User: The target is the Ras-associating domain of human Rap guanine nucleotide exchange factor 2: PDQVLRVFKADQQSRYIMISKDTTAKEVVIQAIREFAVTATPDQYSLCEVSVTPEGVIKQRRLPDQLSKLADRIQLSGRYYLKNNME

The starting antibody Fv, numbered sequentially along each chain: VH: QVQLVQSGAEVKKPGASVKVSCKAFGYTDNKSLMHWVRQAPGQGLEWVGWIFEASDVTNYAQKFQGRVTMTRDTSISTAYMELSRLRSDDTAVYYCARDNPSYGPFDIWGQGTMVTVSS VL: DIQMTQSPSSVSASVGDRVTIACRASESVFNYVNWYQQRPGKAPQLLIYAASKLQSGVPSRFSGSGSGTDFTLTINSLQPEDFATYYCQQGAILLWTFGGGTKLEIK

This is the structural model for those sequences.
């Protein structure tokens, strides 16, 4: 079934993005660019996942463009950012 | 100005269902979650679930899984919460509340709908 | 489920006092904590979101702080209209939970 992903940008504004089981990280970037009205091409941005391990360590990971099944990752208590590749 | 107006009070018997409506005014986008929150008399706030106003995507608190259904009718800017197999401890005021992350979560609340379940 | 433990359950204070209310999450919620005020017979009203951001129209005597698991709401120089019940809330994974509430009463 479909799910909702909350995607942030650097200034901590966020948007709700609808995702399905097959929605890729790149497709989220495309939709987030649209929702934030950012003037850019999708190649300029990545979806970045910030998570906390059980030990309390904060991890940041730029997700591969083709990664799907993002709803399963939400259940691991992560935060998602639209990240400019040049930053 | 944004406003949420809920349907009127309901009195129900155990085993029945209730459907509460929440109509939005002054809204120009549908990128919000609509939450439902209840409060039993003299008690705290309890989150029931949300529906994404752009679609049929929902998420419910585990306690309500299988008994609650949230729906929407975008043509009249209205969200609904239906709770089935009612019991006396479902007696509460039920609120709808908007969540658009651009404007603050739960920034606008409806006036509340009292649902009383008694035999 | 992420539990929010709110303390104290009630506080007795005078106009002009400074009051601090605490809220602890059972696991990290980053900064996804909001604070609400509820007056008797009224719907709750948002005061603070994202742990520390003041909602538009809320007096500056309200402030919030914290991240991870430990959060506080502070009210500086209490006014008569501040005597109400206060709730913390987390929403880290789009599953929301409220703290048990803190009733702030006039001494």
């Amino acid at each position: 079934p479909d799910q909702v992903l909350r995607v942030f940008k650097a200034d901590q504004q966020s948007r709700y993005i609808m995702i399905s089981k097959d929605t890729t990280a790149k497709e989220v970037v495309i939709q987030a660019i649209r929702e934030f009205a950012v003037t850019a091409t999708p190649d300029q941005y990545s979806l970045c996942e910030v998570s906390v391990t059980p030990e309390g360590v904060i991890k940041q990971r730029r997700l591969p463009d083709q990664l799907s099944k993002l709803a399963d990752r939400i259940q691991l208590s992560g935060r998602y950012y639209l990240k400019n590749n040049m930053e | 100005q944004v406003q949420l107006v809920q349907s009127g009070a309901e009195v129900k018997k155990p085993g029945a269902s209730v459907k509460v409506s929440c109509k939005a005014f002054g809204y120009t986008d549908n990128k919000s979650l609509m939450h439902w929150v209840r409060q039993a008399p003299g008690q705290g706030l309890e989150w029931v679930g949300w529906i994404f106003e752009a679609s049929d995507v929902t998420n419910y608190a585990q306690k309500f899984q299988g008994r609650v259904t949230m729906t929407r009718d975008t043509s009249i800017s209205t969200a609904y919460m239906e709770l089935s197999r009612l019991r006396s401890d479902d007696t509460a005021v039920y609120y709808c509340a908007r969540d658009n992350p651009s404007y603050g979560p739960f920034d606008i609340w409806g006036q509340g709908t009292m649902v009383t379940v008694s035999s | 489920d992420i539990q929010m433990t709110q303390s104290p359950s009630s506080v007795s204070a005078s106009v002009g006092d400074r009051v601090t209310i605490a809220c602890r999450a059972s696991e990290s919620v980053f900064n996804y904590v909001n604070w609400y005020q509820q007056r008797p017979g009224k719907a709750p009203q948002l005061l603070i979101y994202a742990a520390s951001k003041l909602q538009s129209g809320v007096p500056s005597r309200f402030s919030g702080s914290g991240s991870g698991t430990d959060f506080t709401l502070t009210i500086n120089s209490l006014q008569p209209e501040d005597f109400a019940t206060y709730y913390c809330q987390q929403g880290a994974i789009l599953l929301w939970t409220f703290g048990g509430g803190t009733k702030l009463e006039i001494k």

Reply: All structures and binding outcomes here come from a prediction model, not from measurement.

User: Is binding better after VH V57→K + VH D99→V + VL I93→Q, or not?

Reply: It's predicted to be worse, so the starting design remains the current lead. VH K57 loses valine's contacts with target Q3 and V4, and VH V99 cannot make aspartate's hydrogen bond to target Y16. VL Q93 trades packing on target S77 for a bond to the Q75 backbone. Any of these could contribute.

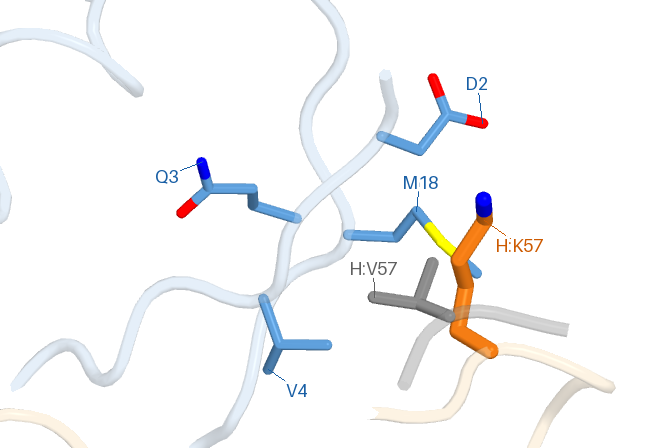
VH V57→K beside target D2, Q3, V4 and M18, with the old side chain gray, the new orange and target residues blue. Here and below, any dashes link polar atoms that lie close in one sampled model; the text follows the consensus of the predictions, so the two can differ.

User: Is VH S102→G + VL Y32→N likely to strengthen binding?

Reply: No, it's predicted to be neutral, and the lead stays. VL N32 keeps the hydrogen bond to target R79 but loses tyrosine's packing on F8 and R79. VH 102 only grazes the target either way.

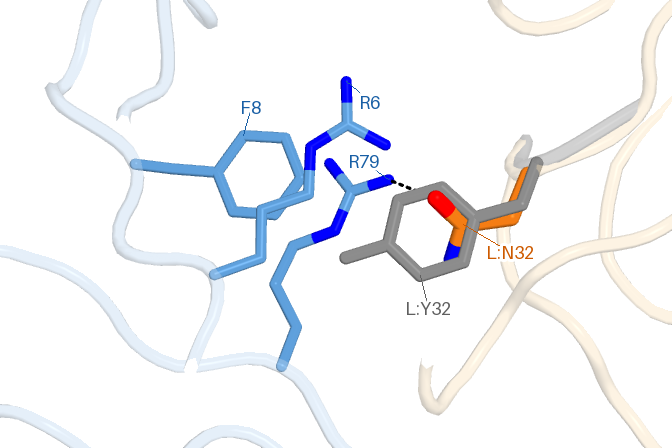
VL Y32→N near target R6, F8 and R79.

User: Gain, loss or no change from VH S102→G + VL A92→S + VL I93→T?

Reply: A slight predicted gain, and all three carry forward. The pose shifts, and VH G102 forms a backbone-to-backbone hydrogen bond with target S14, perhaps helped by glycine's flexibility. VL S92 hydrogen-bonds to target R79, where alanine had no lasting contact, while VL T93 rests on target S77 as isoleucine did. No single substitution can take the credit.

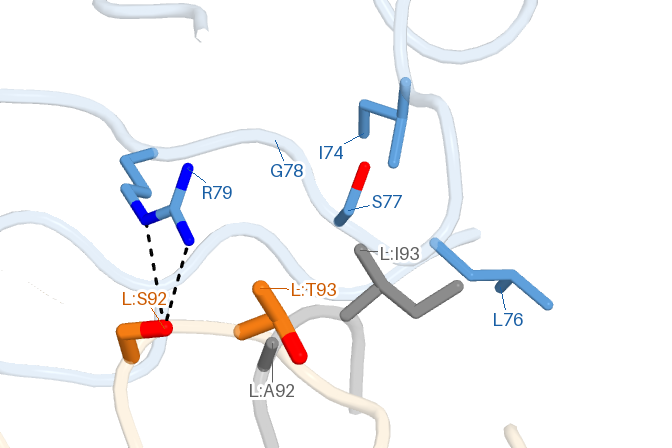
VL A92→S + VL I93→T near target I74, L76, S77, G78 and R79.

User: Classify VL Y32→N on this lead as affinity-enhancing, affinity-reducing or neutral.

Reply: Affinity-enhancing in the model, making it the current lead. Tyrosine's contacts with target F8 and Y81 give way to a hydrogen bond with R79, which VL N31 now bonds too. A small polar side chain may suit that arginine, though the earlier neutral step suggests the benefit depends on its neighbors.

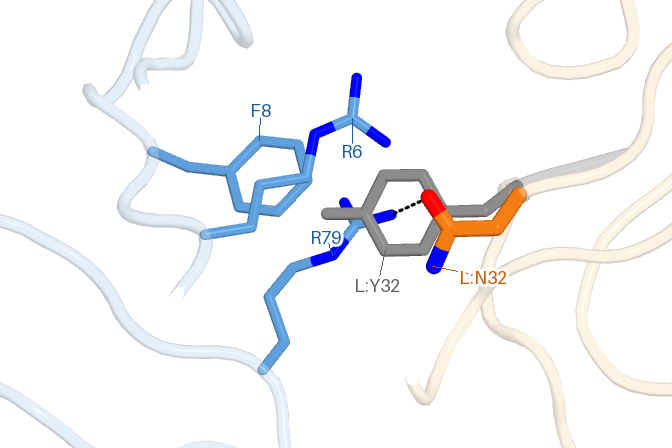
VL Y32→N near target R6, F8 and R79, with the old binder overlaid on the new pose.

User: Is VH L33→V worth synthesizing if my goal is tighter binding?

Reply: No, it's expected to bind worse, so leucine stays. Valine still touches target Y16, but the pose moves and VH P101 loses its packing on target S14, R15 and Y16. Leucine's longer reach may help keep CDR-H3 seated on this strand.

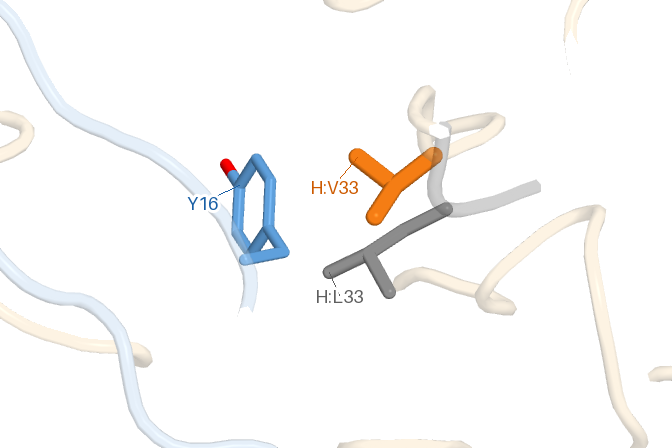
VH L33→V beside target Y16.

User: Is binding better after VH F52→M + VH S55→Y + VL T93→L?

Reply: No, the prediction is worse, and none is kept. VH M52 touches target V4 and M18 but lacks phenylalanine's contact with Y16. VH Y55 meets target M18 as serine did, and VL L93 reaches target L76. Lost aromatic packing is a plausible cause, though this step doesn't isolate it.

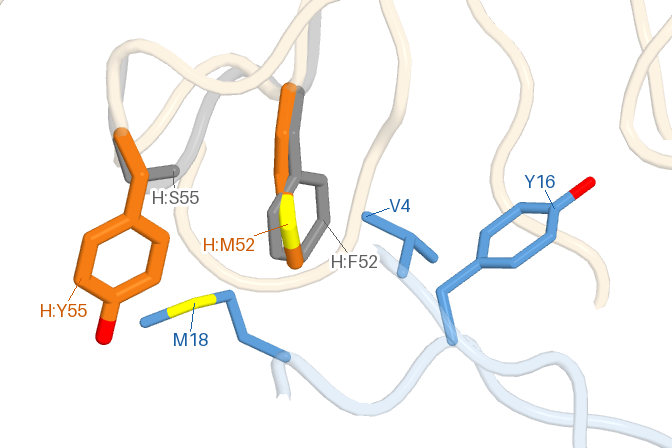
VH F52→M + VH S55→Y near target V4, Y16 and M18.

User: Is VL N32→S + VL T93→I likely to strengthen binding?

Reply: Yes, the model says so, and both enter the current lead. VL S32 preserves the hydrogen bond to target R79. Where threonine only brushed target S77, VL I93 nestles against target I74 and L76, and VL I2 and E27 also meet that leucine. Covering this hydrophobic patch may explain the gain, though serine could contribute.

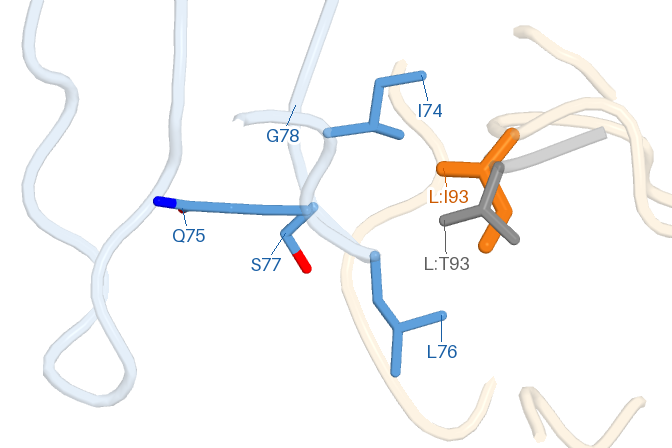
VL T93→I beside target I74 through G78.

User: Gain, loss or no change from VH V57→L + VL I93→K?

Reply: Essentially no predicted change, so the lead stands. VH L57 keeps valine's contacts with target D2, Q3, V4 and M18. VL K93 gives up target I74 and L76, but new contacts from VL N31 and K53 to target Q12 may compensate.

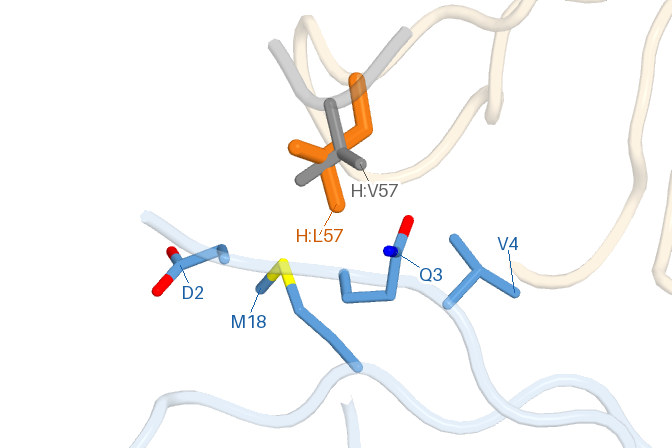
VH V57→L near target D2, Q3, V4 and M18.

User: How would you classify the affinity effect of VH V57→I + VL V29→I + VL S32→N?

Reply: Affinity-reducing, as modelled, so all are dropped. VH I57 keeps the same partners, VL N32 still bonds to target R79, and VL I29 loses only a glancing touch there. Those contacts explain little. The cost may be indirect, since VH S55 leaves target M18, VL E27 leaves target S77 and VL S28 leaves target V52.

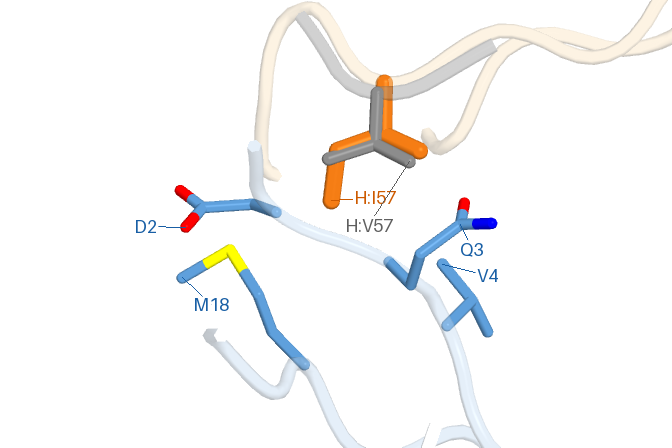
VH V57→I near target D2, Q3, V4 and M18.

User: Is VH P105→D worth making for tighter binding?

Reply: Yes, it's predicted to bind better and becomes the current lead. Neither residue has a stable target contact. Nearby, VH P101 loses some packing, but its backbone and that of VH G102 gain hydrogen bonds to target S14. Removing a rigid proline may let CDR-H3 align with that strand.

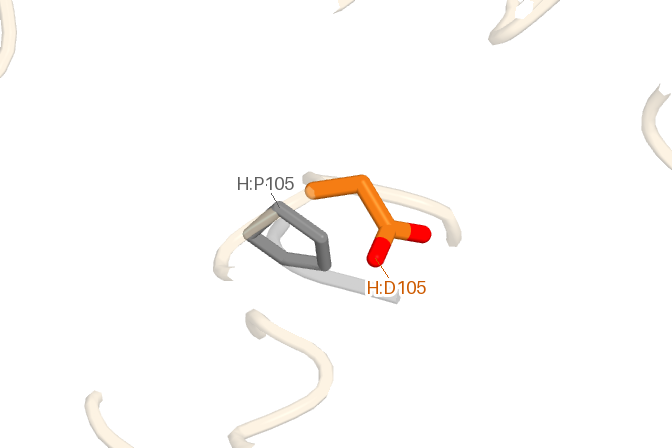
VH P105→D, with no target residue close enough to draw.

User: Is binding better after VL S32→Y + VL I93→T, or not?

Reply: It's computed to be worse, and the lead holds. VL Y32 exchanges the hydrogen bond to target R79 for contacts with F8 and Q12. VL T93 keeps a backbone bond to target R6 but loses L76. This fits a preference for a small polar residue at VL 32 and a hydrophobic one at VL 93, without separating the two.

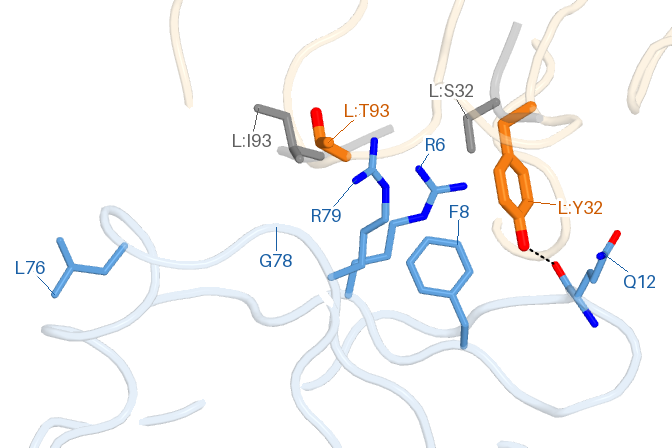
VL S32→Y + VL I93→T near target R6, F8, Q12, L76, G78 and R79.

User: Is VH G104→I likely to strengthen binding?

Reply: No, it's predicted to weaken it, so glycine stays. Glycine skims target R6 and Y16, whereas isoleucine finds no consistent partner. Although VH D105 gains a salt bridge to target R6, backbone bonds from VH P101 and G102 to target S14 are lost. A bulky, branched residue may disfavor the loop shape that supports them.

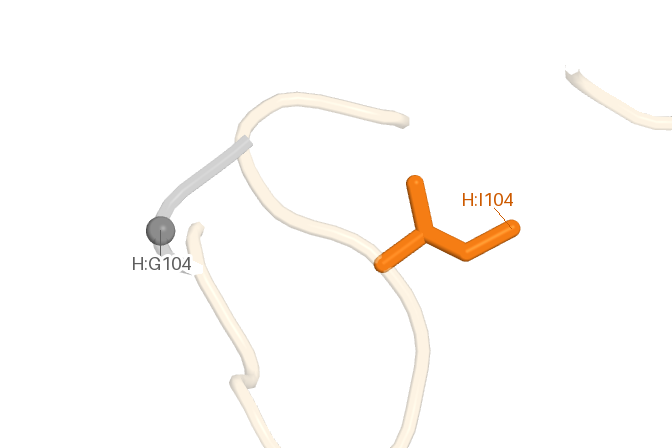
VH G104→I, with the old binder overlaid on the new pose and no target residue close enough to draw.

User: Gain, loss or no change from VL E27→F?

Reply: No real change is predicted, and it isn't kept. Glutamate lightly touches target L76 and S77, while phenylalanine lies against P54. That may be offset by VH V57 losing target D2 and VL L94 losing target V4.

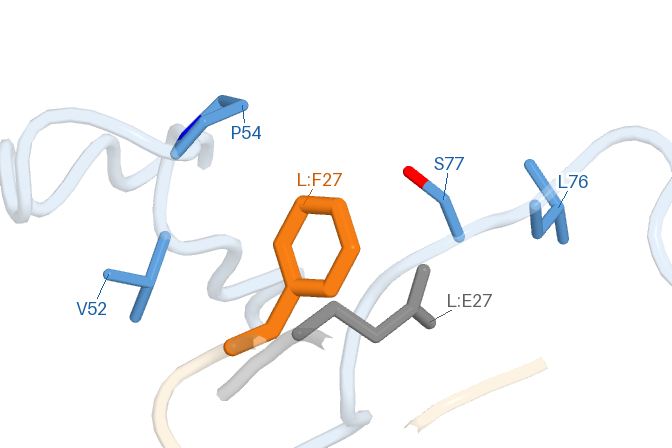
VL E27→F near target V52, P54, L76 and S77.

User: Classify VL S28→L + VL F30→Y + VL W96→M as affinity-enhancing, affinity-reducing or neutral.

Reply: Affinity-reducing in the prediction, so the lead is unchanged. VL L28 loses target V52, VL Y30 keeps target R79 but leaves V50 and V52, and VL M96 loses tryptophan's packing on target R6 and Y16. Less nonpolar coverage probably matters, though each substitution's share is unknown.

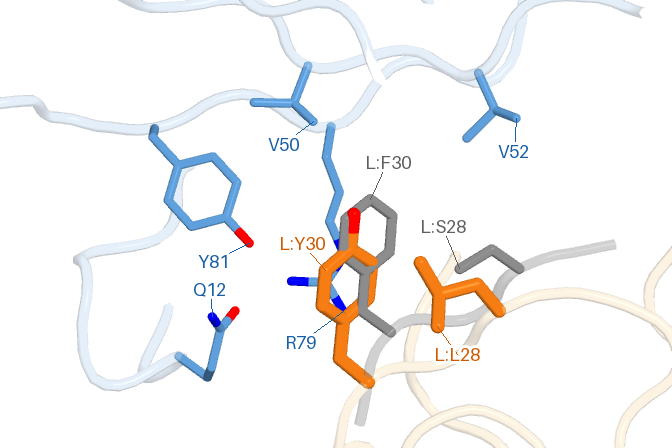
VL S28→L + VL F30→Y near target Q12, V50, V52, R79 and Y81.

User: Which design is best overall?

Reply: The current lead, predicted to bind far better than the start. It carries VH S102→G + VH P105→D + VL Y32→S + VL A92→S, with VL 93 back at isoleucine.

Its sequence: VH: QVQLVQSGAEVKKPGASVKVSCKAFGYTDNKSLMHWVRQAPGQGLEWVGWIFEASDVTNYAQKFQGRVTMTRDTSISTAYMELSRLRSDDTAVYYCARDNPGYGDFDIWGQGTMVTVSS VL: DIQMTQSPSSVSASVGDRVTIACRASESVFNSVNWYQQRPGKAPQLLIYAASKLQSGVPSRFSGSGSGTDFTLTINSLQPEDFATYYCQQGSILLWTFGGGTKLEIK

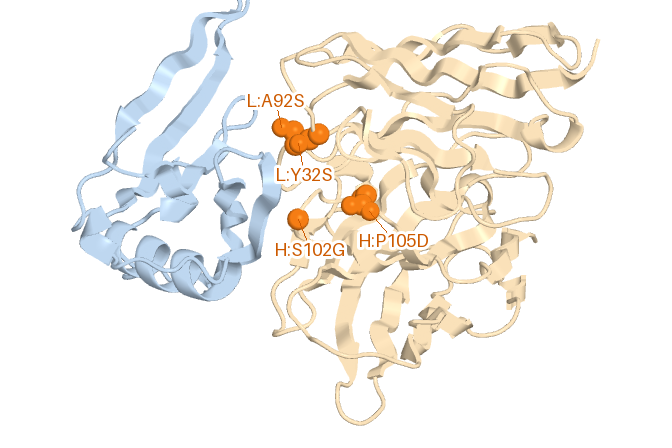
The final complex, with the target pale blue, the binder pale orange and side chains that differ from the start as orange spheres.

User: What does this target want from a binder?

Reply: The predictions favor hydrophobic and aromatic cover over target V4, Y16 and M18, supplied by VH L33, W50, F52 and V57 and VL L94 and W96, with VH D99 hydrogen-bonding to the tyrosine. VL F30 covers target V50 and V52, and VL I93 covers target L76, although lysine at VL 93 is tolerated in one combination. VH K31 pairs with target E35, but no step tests it.

They also favor small hydrogen-bonding side chains at VL 32 and 92 for target R79, and a CDR-H3 whose backbone can bond to target S14, here with VH G102, G104 and D105.

They argue against shortening VH L33, putting bulk at VH 104, or restoring proline at VH 105 or tyrosine at VL 32. Replacing VH F52, VH D99, VL F30 or VL W96 also looks risky, though that evidence comes only from combined substitutions.